A leucine near the end of a helix marks this site, with a glycine-containing turn beside it and several arginines farther along the surface. It belongs to a helix-turn-helix domain-containing protein from Synechococcaceae, and the sequence shown may be only one domain of that protein.

Target: MVAGLSCLTPERVPSPGELLRTELERRGWSQSKLALLCGVSMTTVNRVISNRRGITPRLDAVLHRVLGSEPGYWLACNQRYRRSLGVRSAG

The starting design is a minibinder of 69 residues: QSPMIRYLMRRYLRWAGRNNEKDAEGEEEARARARARARREAEIGEEGAREEAREMRRIQRMLVRYLLQ

Structure prediction before any mutation:
Amino acid sequence: MVAGLSCLTPERVPSPGELLRTELERRGWSQSKLALLCGVSMTTVNRVISNRRGITPRLDAVLHRVLGSEPGYWLACNQRYRRSLGVRSAG
Amino acid sequence: QSPMIRYLMRRYLRWAGRNNEKDAEGEEEARARARARARREAEIGEEGAREEAREMRRIQRMLVRYLLQ
């Protein structure tokens, strides 16, 4: 990896899916376990993890309860990521 | 993992796919879930659907307890 060239680009904003995948790996949880604990569908979890959907206020509330994040944490992650996509799209 | 646990998880998650329209991101997904829910109600009736929901929530609570111990 050419680290010098990578250092010259803007810091990459992780997607909510990337952050959620990391949290599941830290806990040793499957996507099925997360869906069960959150009371949501596997489709919802899979799409969030794969960045095919964003985080709604309802989903943020459930993730806050299940994962212990601050309220609004996942919504903020989603907003930061979507804003980073707008910056890249404009370029 | 226990075949019984996997079976119960699959049952709950399939039910949740029909019934958790509030976590749908868009109107199209919400309508698809509502159609699936309506088809199920046609099969087992409104009271049957309510009984199924109660059973699935009980199963979910039991599985949560099992998976977190």

All structures and outcomes here are computed interpretations of the interface, and none is a laboratory measurement.

The leucine is the target's L36, and the binder's Y12, on helix 1, and L63 and L67, on helix 3, lie against it. The binder loop that follows helix 1 runs past the target's V40, T44, R53 and R58, while E29, on binder helix 2, forms a salt bridge with the target's R47. Every replacement is made in the binder, and each variant is compared with the working design, the best so far, which at first is the starting design.

The first variant combines D23->Y in the loop with L67->W on helix 3, and it ranks lower. D23 had hydrogen-bonded to the target's T44, and L67 had rested on the target's K33 and L36. The variant has no reliable predicted placement, so its contacts cannot be read. Either large ring might be hard to accommodate, but their effects cannot be separated.

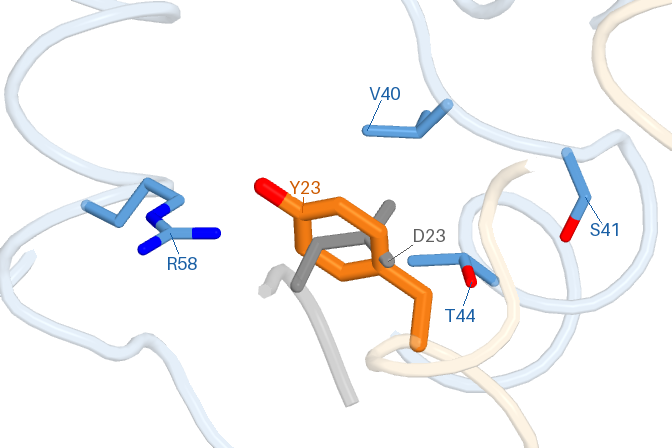
D23->Y near the target's V40, S41, T44 and R58, with the old side chain gray, the new one orange and target residues blue. Here and below, any dashes link polar atoms that lie close in one sampled model; the text counts only contacts that most of the models share.

With E25->D in the loop and A36->E on helix 2, the rank hardly moves. The shorter acid still touches the target's R53 but gives up a hydrogen bond to the backbone of its G54, which suggests that this bond is dispensable here. Binder position 36 makes no lasting contact in either form, and the working design stays as it is.

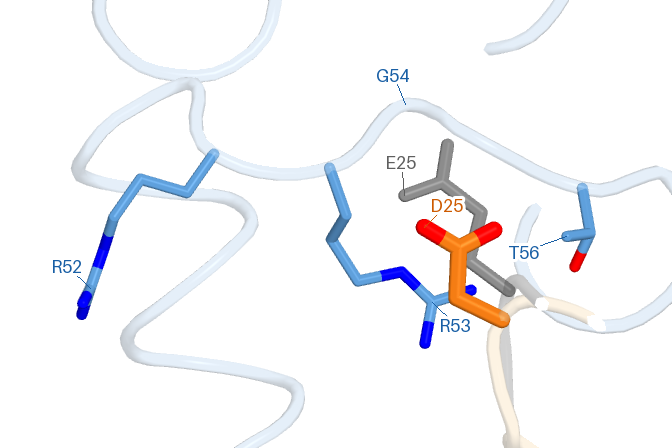
E25->D beside the target's R53, G54 and T56.

Pairing L13->A on helix 1 with E25->L makes predicted affinity fall. L13 had lain against the target's S32, A35 and M42, and alanine keeps little of that nonpolar surface. Leucine at 25, meanwhile, has no side-chain group for hydrogen bonding. Both are plausible costs, but the complex is too uncertain to show which matters.

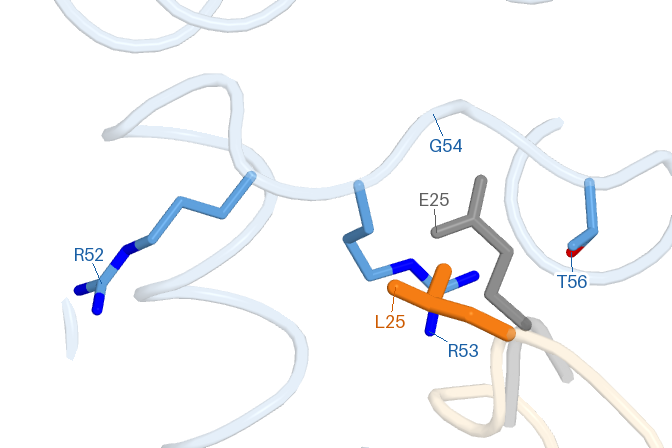
E25->L near the target's R53, G54 and T56, with the variant laid onto the earlier design's pose.

The single replacement M9->Y, also on helix 1, is inferior by the score. Methionine had touched the target's S32, whereas the tyrosine variant finds no dependable position on the target. A flexible chain may fit this spot more easily than a broad, rigid ring.

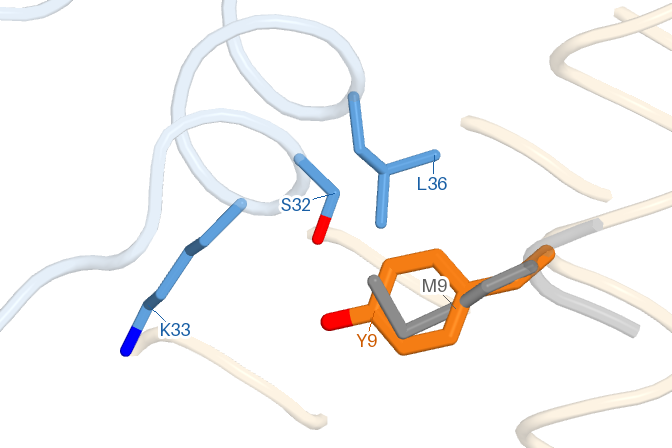
M9->Y near the target's S32, K33 and L36.

Reversing a loop charge with K22->E leaves predicted affinity about the same. Lysine had lain against the target's R58, and glutamate keeps that contact while adding a salt bridge. Elsewhere, the binder's Y12 gains a hydrogen bond to the target's G39 backbone. Charge pairs near solvent often repay little more than the cost of shedding water, which may be why these additions bring no clear gain. The replacement is not kept.

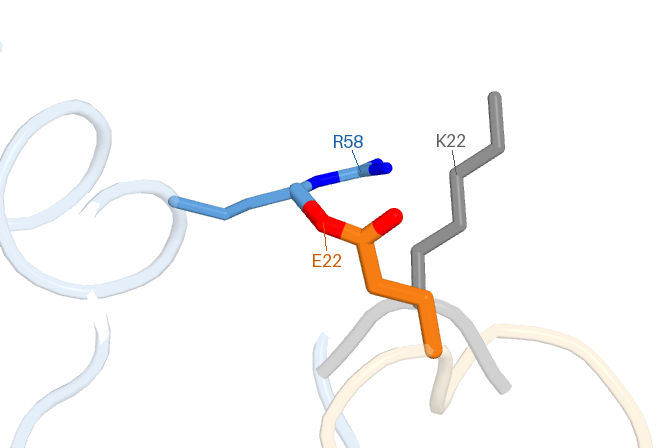
K22->E beside the target's R58.

A variant carrying L13->Y and L63->V ranks worse. It enlarges the side chain facing the target's A35 and M42, and shortens one on helix 3 that had touched the target's L36. With no trustworthy model of the complex, crowding at the first position and lost packing at the second both remain possible.

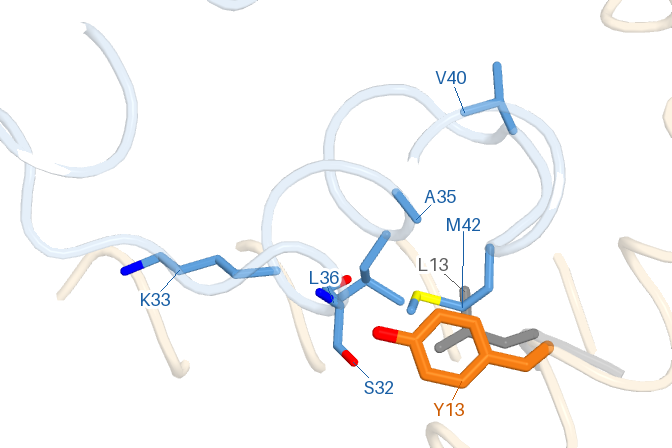
L13->Y among the target's S32, A35, L36 and M42, with the variant laid onto the earlier design's pose.

On its own, L13->V is predicted to destabilize the complex, and again no placement is convincing. Valine is nonpolar like leucine, but it is shorter and branches next to the backbone, a shape less comfortable in a helix. Nonpolar character alone seems insufficient opposite the target's S32, A35 and M42.

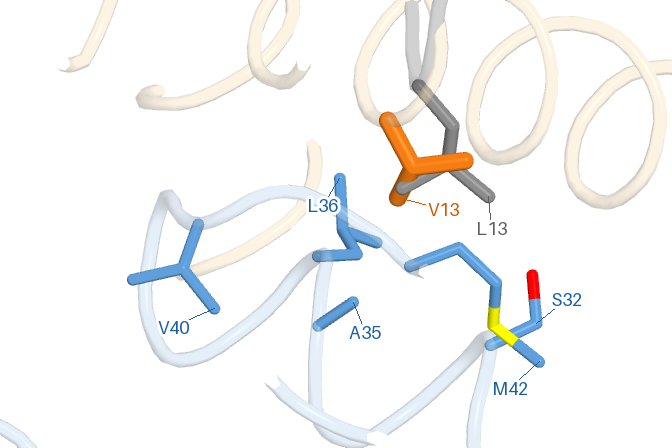
L13->V facing the target's S32, A35 and M42.

For L13->D together with E25->P, the ranking is essentially level. Aspartate leaves the target's S32 and A35 but stays against M42 and hydrogen-bonds to its backbone, perhaps making up for the lost packing. Proline still touches the target's R53, without the bond to G54, and the binder's M9 loses contact with S32. Leucine is thus not the only workable residue at 13, at least in this pairing, although the working design retains it.

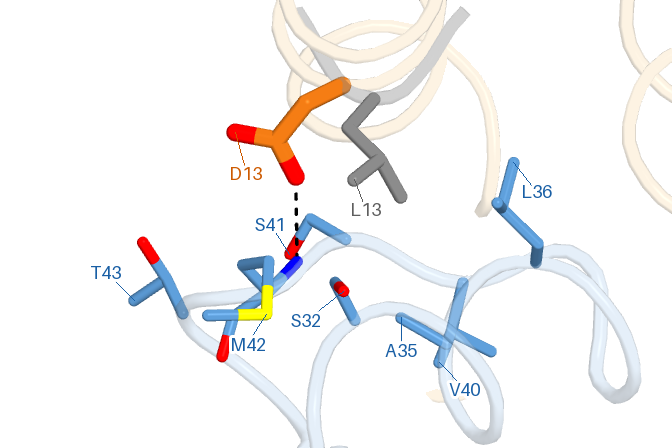
L13->D near the target's A35, S41, M42 and T43.

Introducing L13->K and L63->F lowers the rank, and the binder's position becomes uncertain. Lysine offers neither leucine's compact shape nor aspartate's ability to accept a hydrogen bond from the target's M42 backbone. Phenylalanine also adds bulk beside the target's L36, so the loss cannot be assigned to lysine alone.

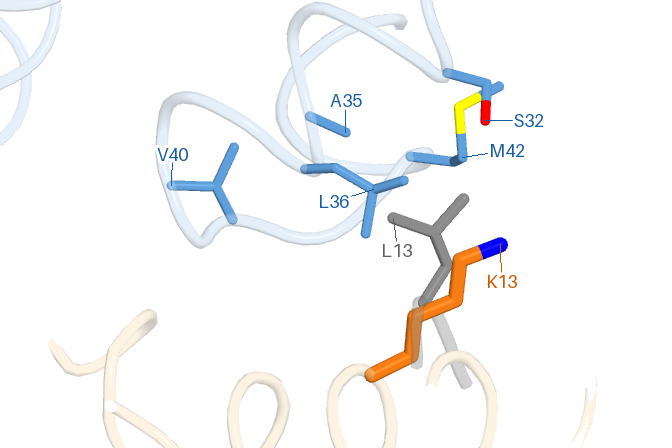
L13->K near the target's S32, A35 and M42.

E25->Q makes no appreciable difference to the score. Glutamine preserves both the contact with the target's R53 and the hydrogen bond to its G54 backbone. The negative charge at 25 appears unnecessary in this design, but removing it brings no advantage, and glutamate stays.

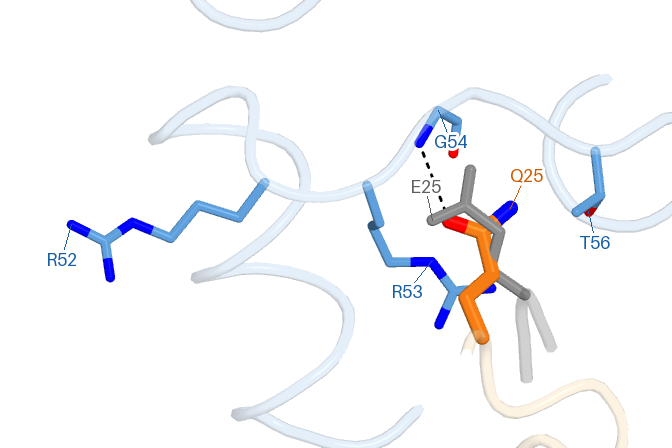
E25->Q beside the target's R53, G54 and T56.

Lengthening the loop acid with D23->E also leaves the rank about where it was. The side chain abandons the target's V40 and T44 for salt bridges with R53 and R58, while the binder's R33 loses its hydrogen bond to T44. One set of polar contacts seems to have been traded for another of similar worth, and D23 remains.

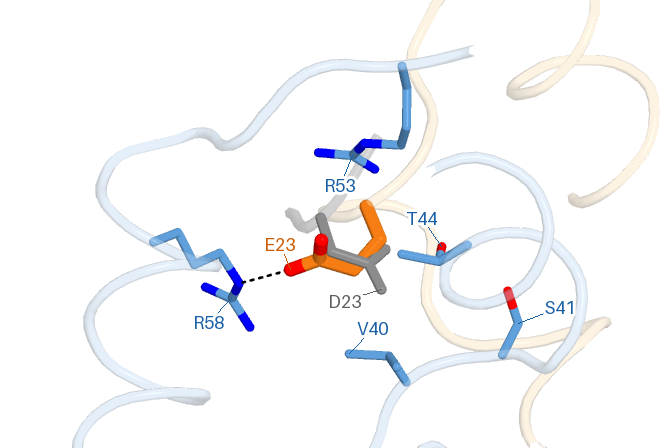
D23->E among the target's V40, T44, R53 and R58.

With L67->F on helix 3, predicted affinity rises. Leucine had touched the target's K33 and L36, and phenylalanine covers both while also reaching L37, although a backbone hydrogen bond to K33 disappears. The flat ring probably suits the nonpolar patch formed by two leucines and the hydrocarbon part of a lysine. In the loop, the binder's D23 gains a hydrogen bond to the target's S41 backbone. This variant becomes the working design.

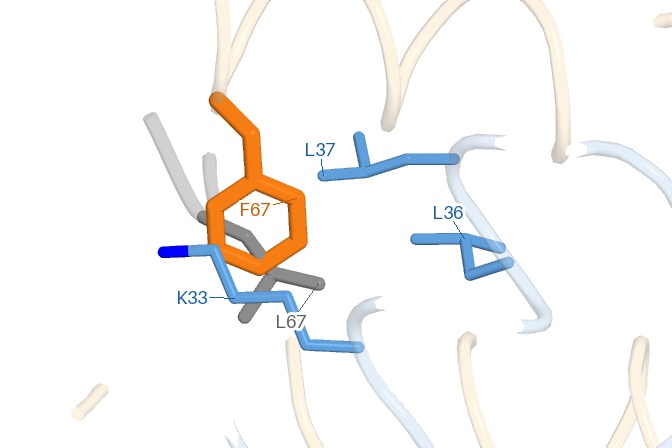
L67->F against the target's K33, L36 and L37.

The loop replacement K22->Y is superior by the score. In the working design the lysine has no persistent partner, whereas tyrosine lies against the target's V40, R58 and V62 and makes a backbone hydrogen bond to R53. An aromatic ring can cover valines and rest along an arginine, which may supply packing that the earlier glutamate did not. The binder's E21 also gains a salt bridge with R58, and its L68 reaches the target's W29. Y22 is carried forward.

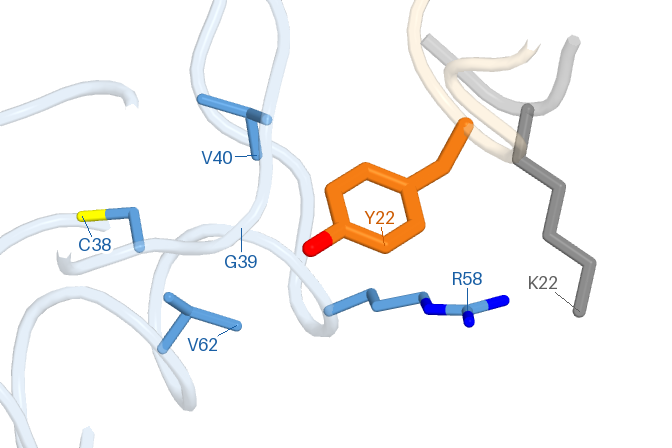
K22->Y among the target's V40, R58 and V62.

Next, E21->D in the loop and R33->H on helix 2 together rank higher. Position 21 exchanges its salt bridge with the target's R58 for contact with V40 and hydrogen bonds to the S41 backbone and to S41 and T44. A short carboxylate is well suited to such a cluster of donors at the start of a helix. The binder's D23 now bonds to the target's T56. R33 had only grazed the target's S41, and histidine has no regular contact. The contacts point toward D21, but neither replacement is tested alone, and both join the working design.

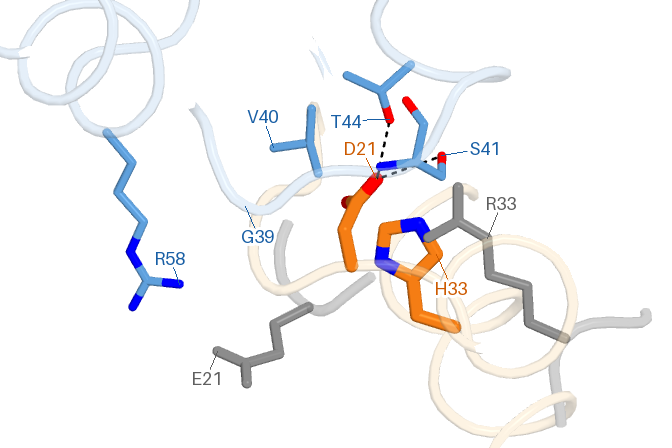
E21->D and R33->H, with the target's V40, S41, T44 and R58.

F67->M ranks far lower. Methionine still touches the target's K33 and L36 but misses L37, as the original leucine did. Contacts also slip elsewhere, including those of the binder's L13 with S32 and its E25 with T56. The result supports the idea that a ring spanning both target leucines helps to seat the binder, and F67 is retained.

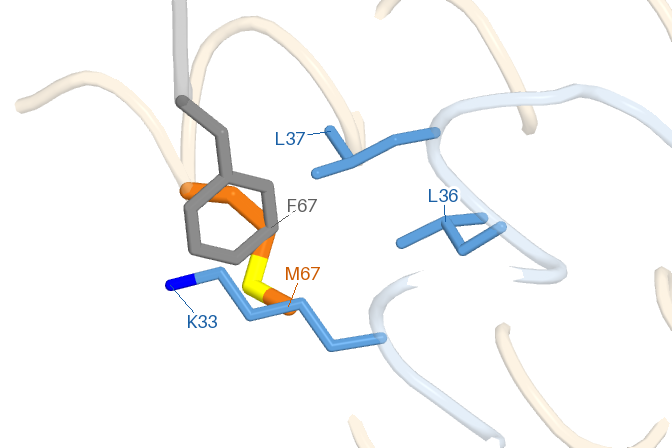
F67->M against the target's K33, L36 and L37.

The combination of Y12->F on helix 1 and E41->A on helix 2 is predicted to stabilize the complex. Phenylalanine keeps the packing on the target's L36 and G39 while losing tyrosine's hydrogen bond to the G39 backbone. Nearby, the binder's Y22 gains a hydrogen bond to the target's C38 backbone, and D21 settles against S41. Binder position 41 has no stable contact before or after, though alanine generally favors a helix. The contacts do not establish which replacement helps, and both are kept.

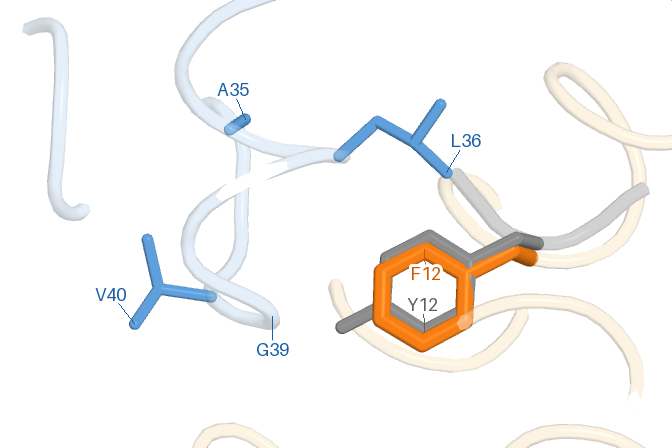
Y12->F beside the target's L36 and G39.

When G17->N on helix 1 accompanies E25->W, predicted affinity falls. Glycine had scarcely met the target's S41, and asparagine adds a hydrogen bond to its T43. Tryptophan stays against the target's R53 and T56 but loses the bond to G54 and a salt bridge that E25 by now makes with R82. The binder's D21 also loses its contact with V40 and its hydrogen bonds to S41. Added bulk at either position may displace the loop, at a cost the new bond does not cover.

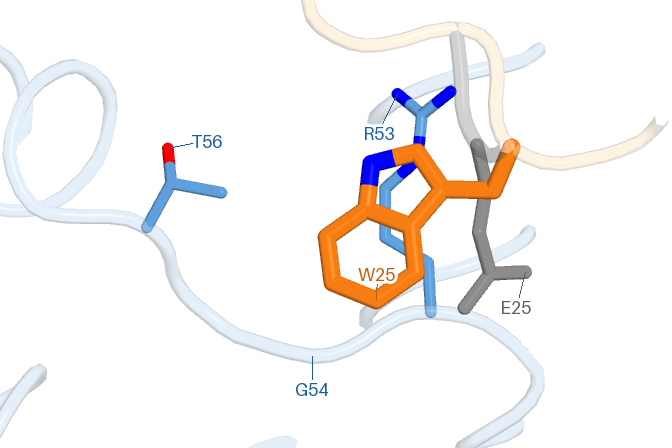
E25->W near the target's R53, G54 and T56, with the old binder laid onto the new pose.

L63->E on helix 3 ranks much worse. Leucine had packed against the target's L36, and with glutamate the complex can no longer be modelled with confidence. The likely reason is that a carboxylate pressed against a nonpolar side chain must give up water without gaining a polar partner.

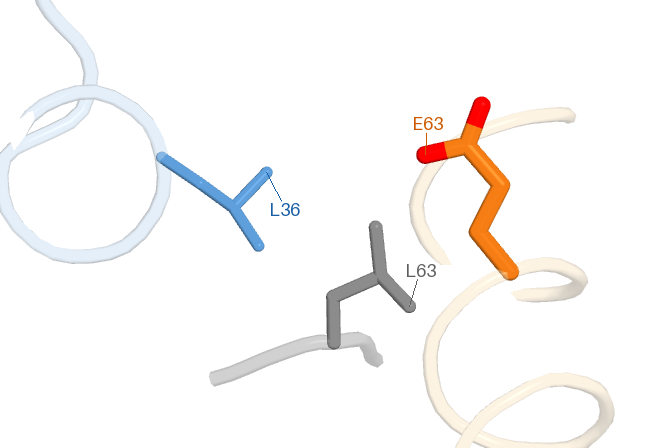
L63->E facing the target's L36, with the variant laid onto the earlier design's pose.

With Y22->D in the loop and Q60->H on helix 3, predicted affinity falls sharply. Aspartate forms a salt bridge with the target's R58 but loses tyrosine's packing on G39 and V40 and its bond to the C38 backbone. Histidine keeps glutamine's hydrogen bond to the target's L36 backbone but not the one to L37. The binder's D21 also loosens from V40 and S41. Either replacement could contribute, and the new charge pair does not offset the losses.

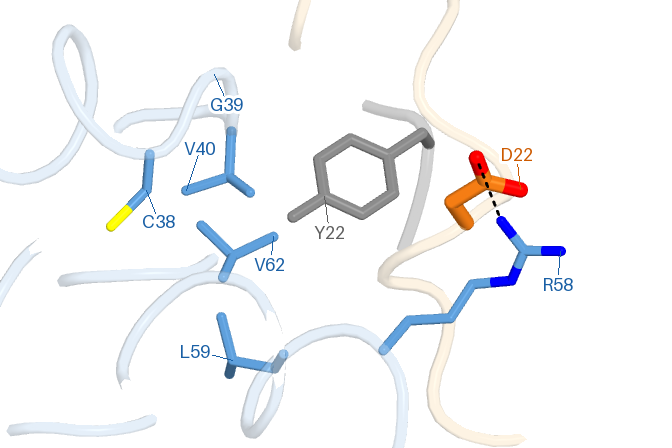
Y22->D among the target's C38, G39, V40 and R58.

The best design overall carries Y12->F, E21->D, K22->Y, R33->H, E41->A and L67->F. It ranks far higher than the starting design, and its interface is predicted with confidence.

Final design: QSPMIRYLMRRFLRWAGRNNDYDAEGEEEARAHARARARRAAEIGEEGAREEAREMRRIQRMLVRYFLQ

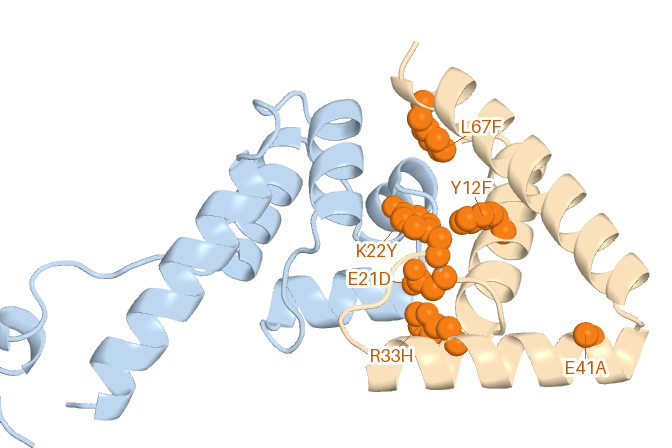
The whole final complex, with the target pale blue, the binder pale orange and the side chains that differ from the start as orange spheres.

For this target, the predictions favor a nonpolar cover over L36 and L37, supplied by the binder's M9, F12, L63, V64, F67 and L68. The clearest preferences are phenylalanine at 67, where it reaches both leucines, and leucine rather than an acid at 63. The binder's L13 packs beside the target's S32 and A35, and its Q60 hydrogen-bonds to the backbone of L36 and L37.

In the binder's loop, the predictions favor tyrosine at 22, against the target's V40 and R58, and, less certainly, a short acid at 21 for the target's S41 and T44. The binder's D23, E25 and E29 pair with the target's R53, R82 and R47, respectively, although position 25 tolerated several alternatives in the starting design.

The replacements to avoid, by these predictions, are tyrosine at 9, valine at 13, glutamate at 63 and methionine at 67. Tryptophan at 25 or 67 and aspartate at 22 are also suspect, though each appears only alongside another replacement. New salt bridges to the target's arginines do not by themselves raise predicted affinity, and the higher-ranking designs combine well-fitted aromatic rings with hydrogen bonds to the target's backbone.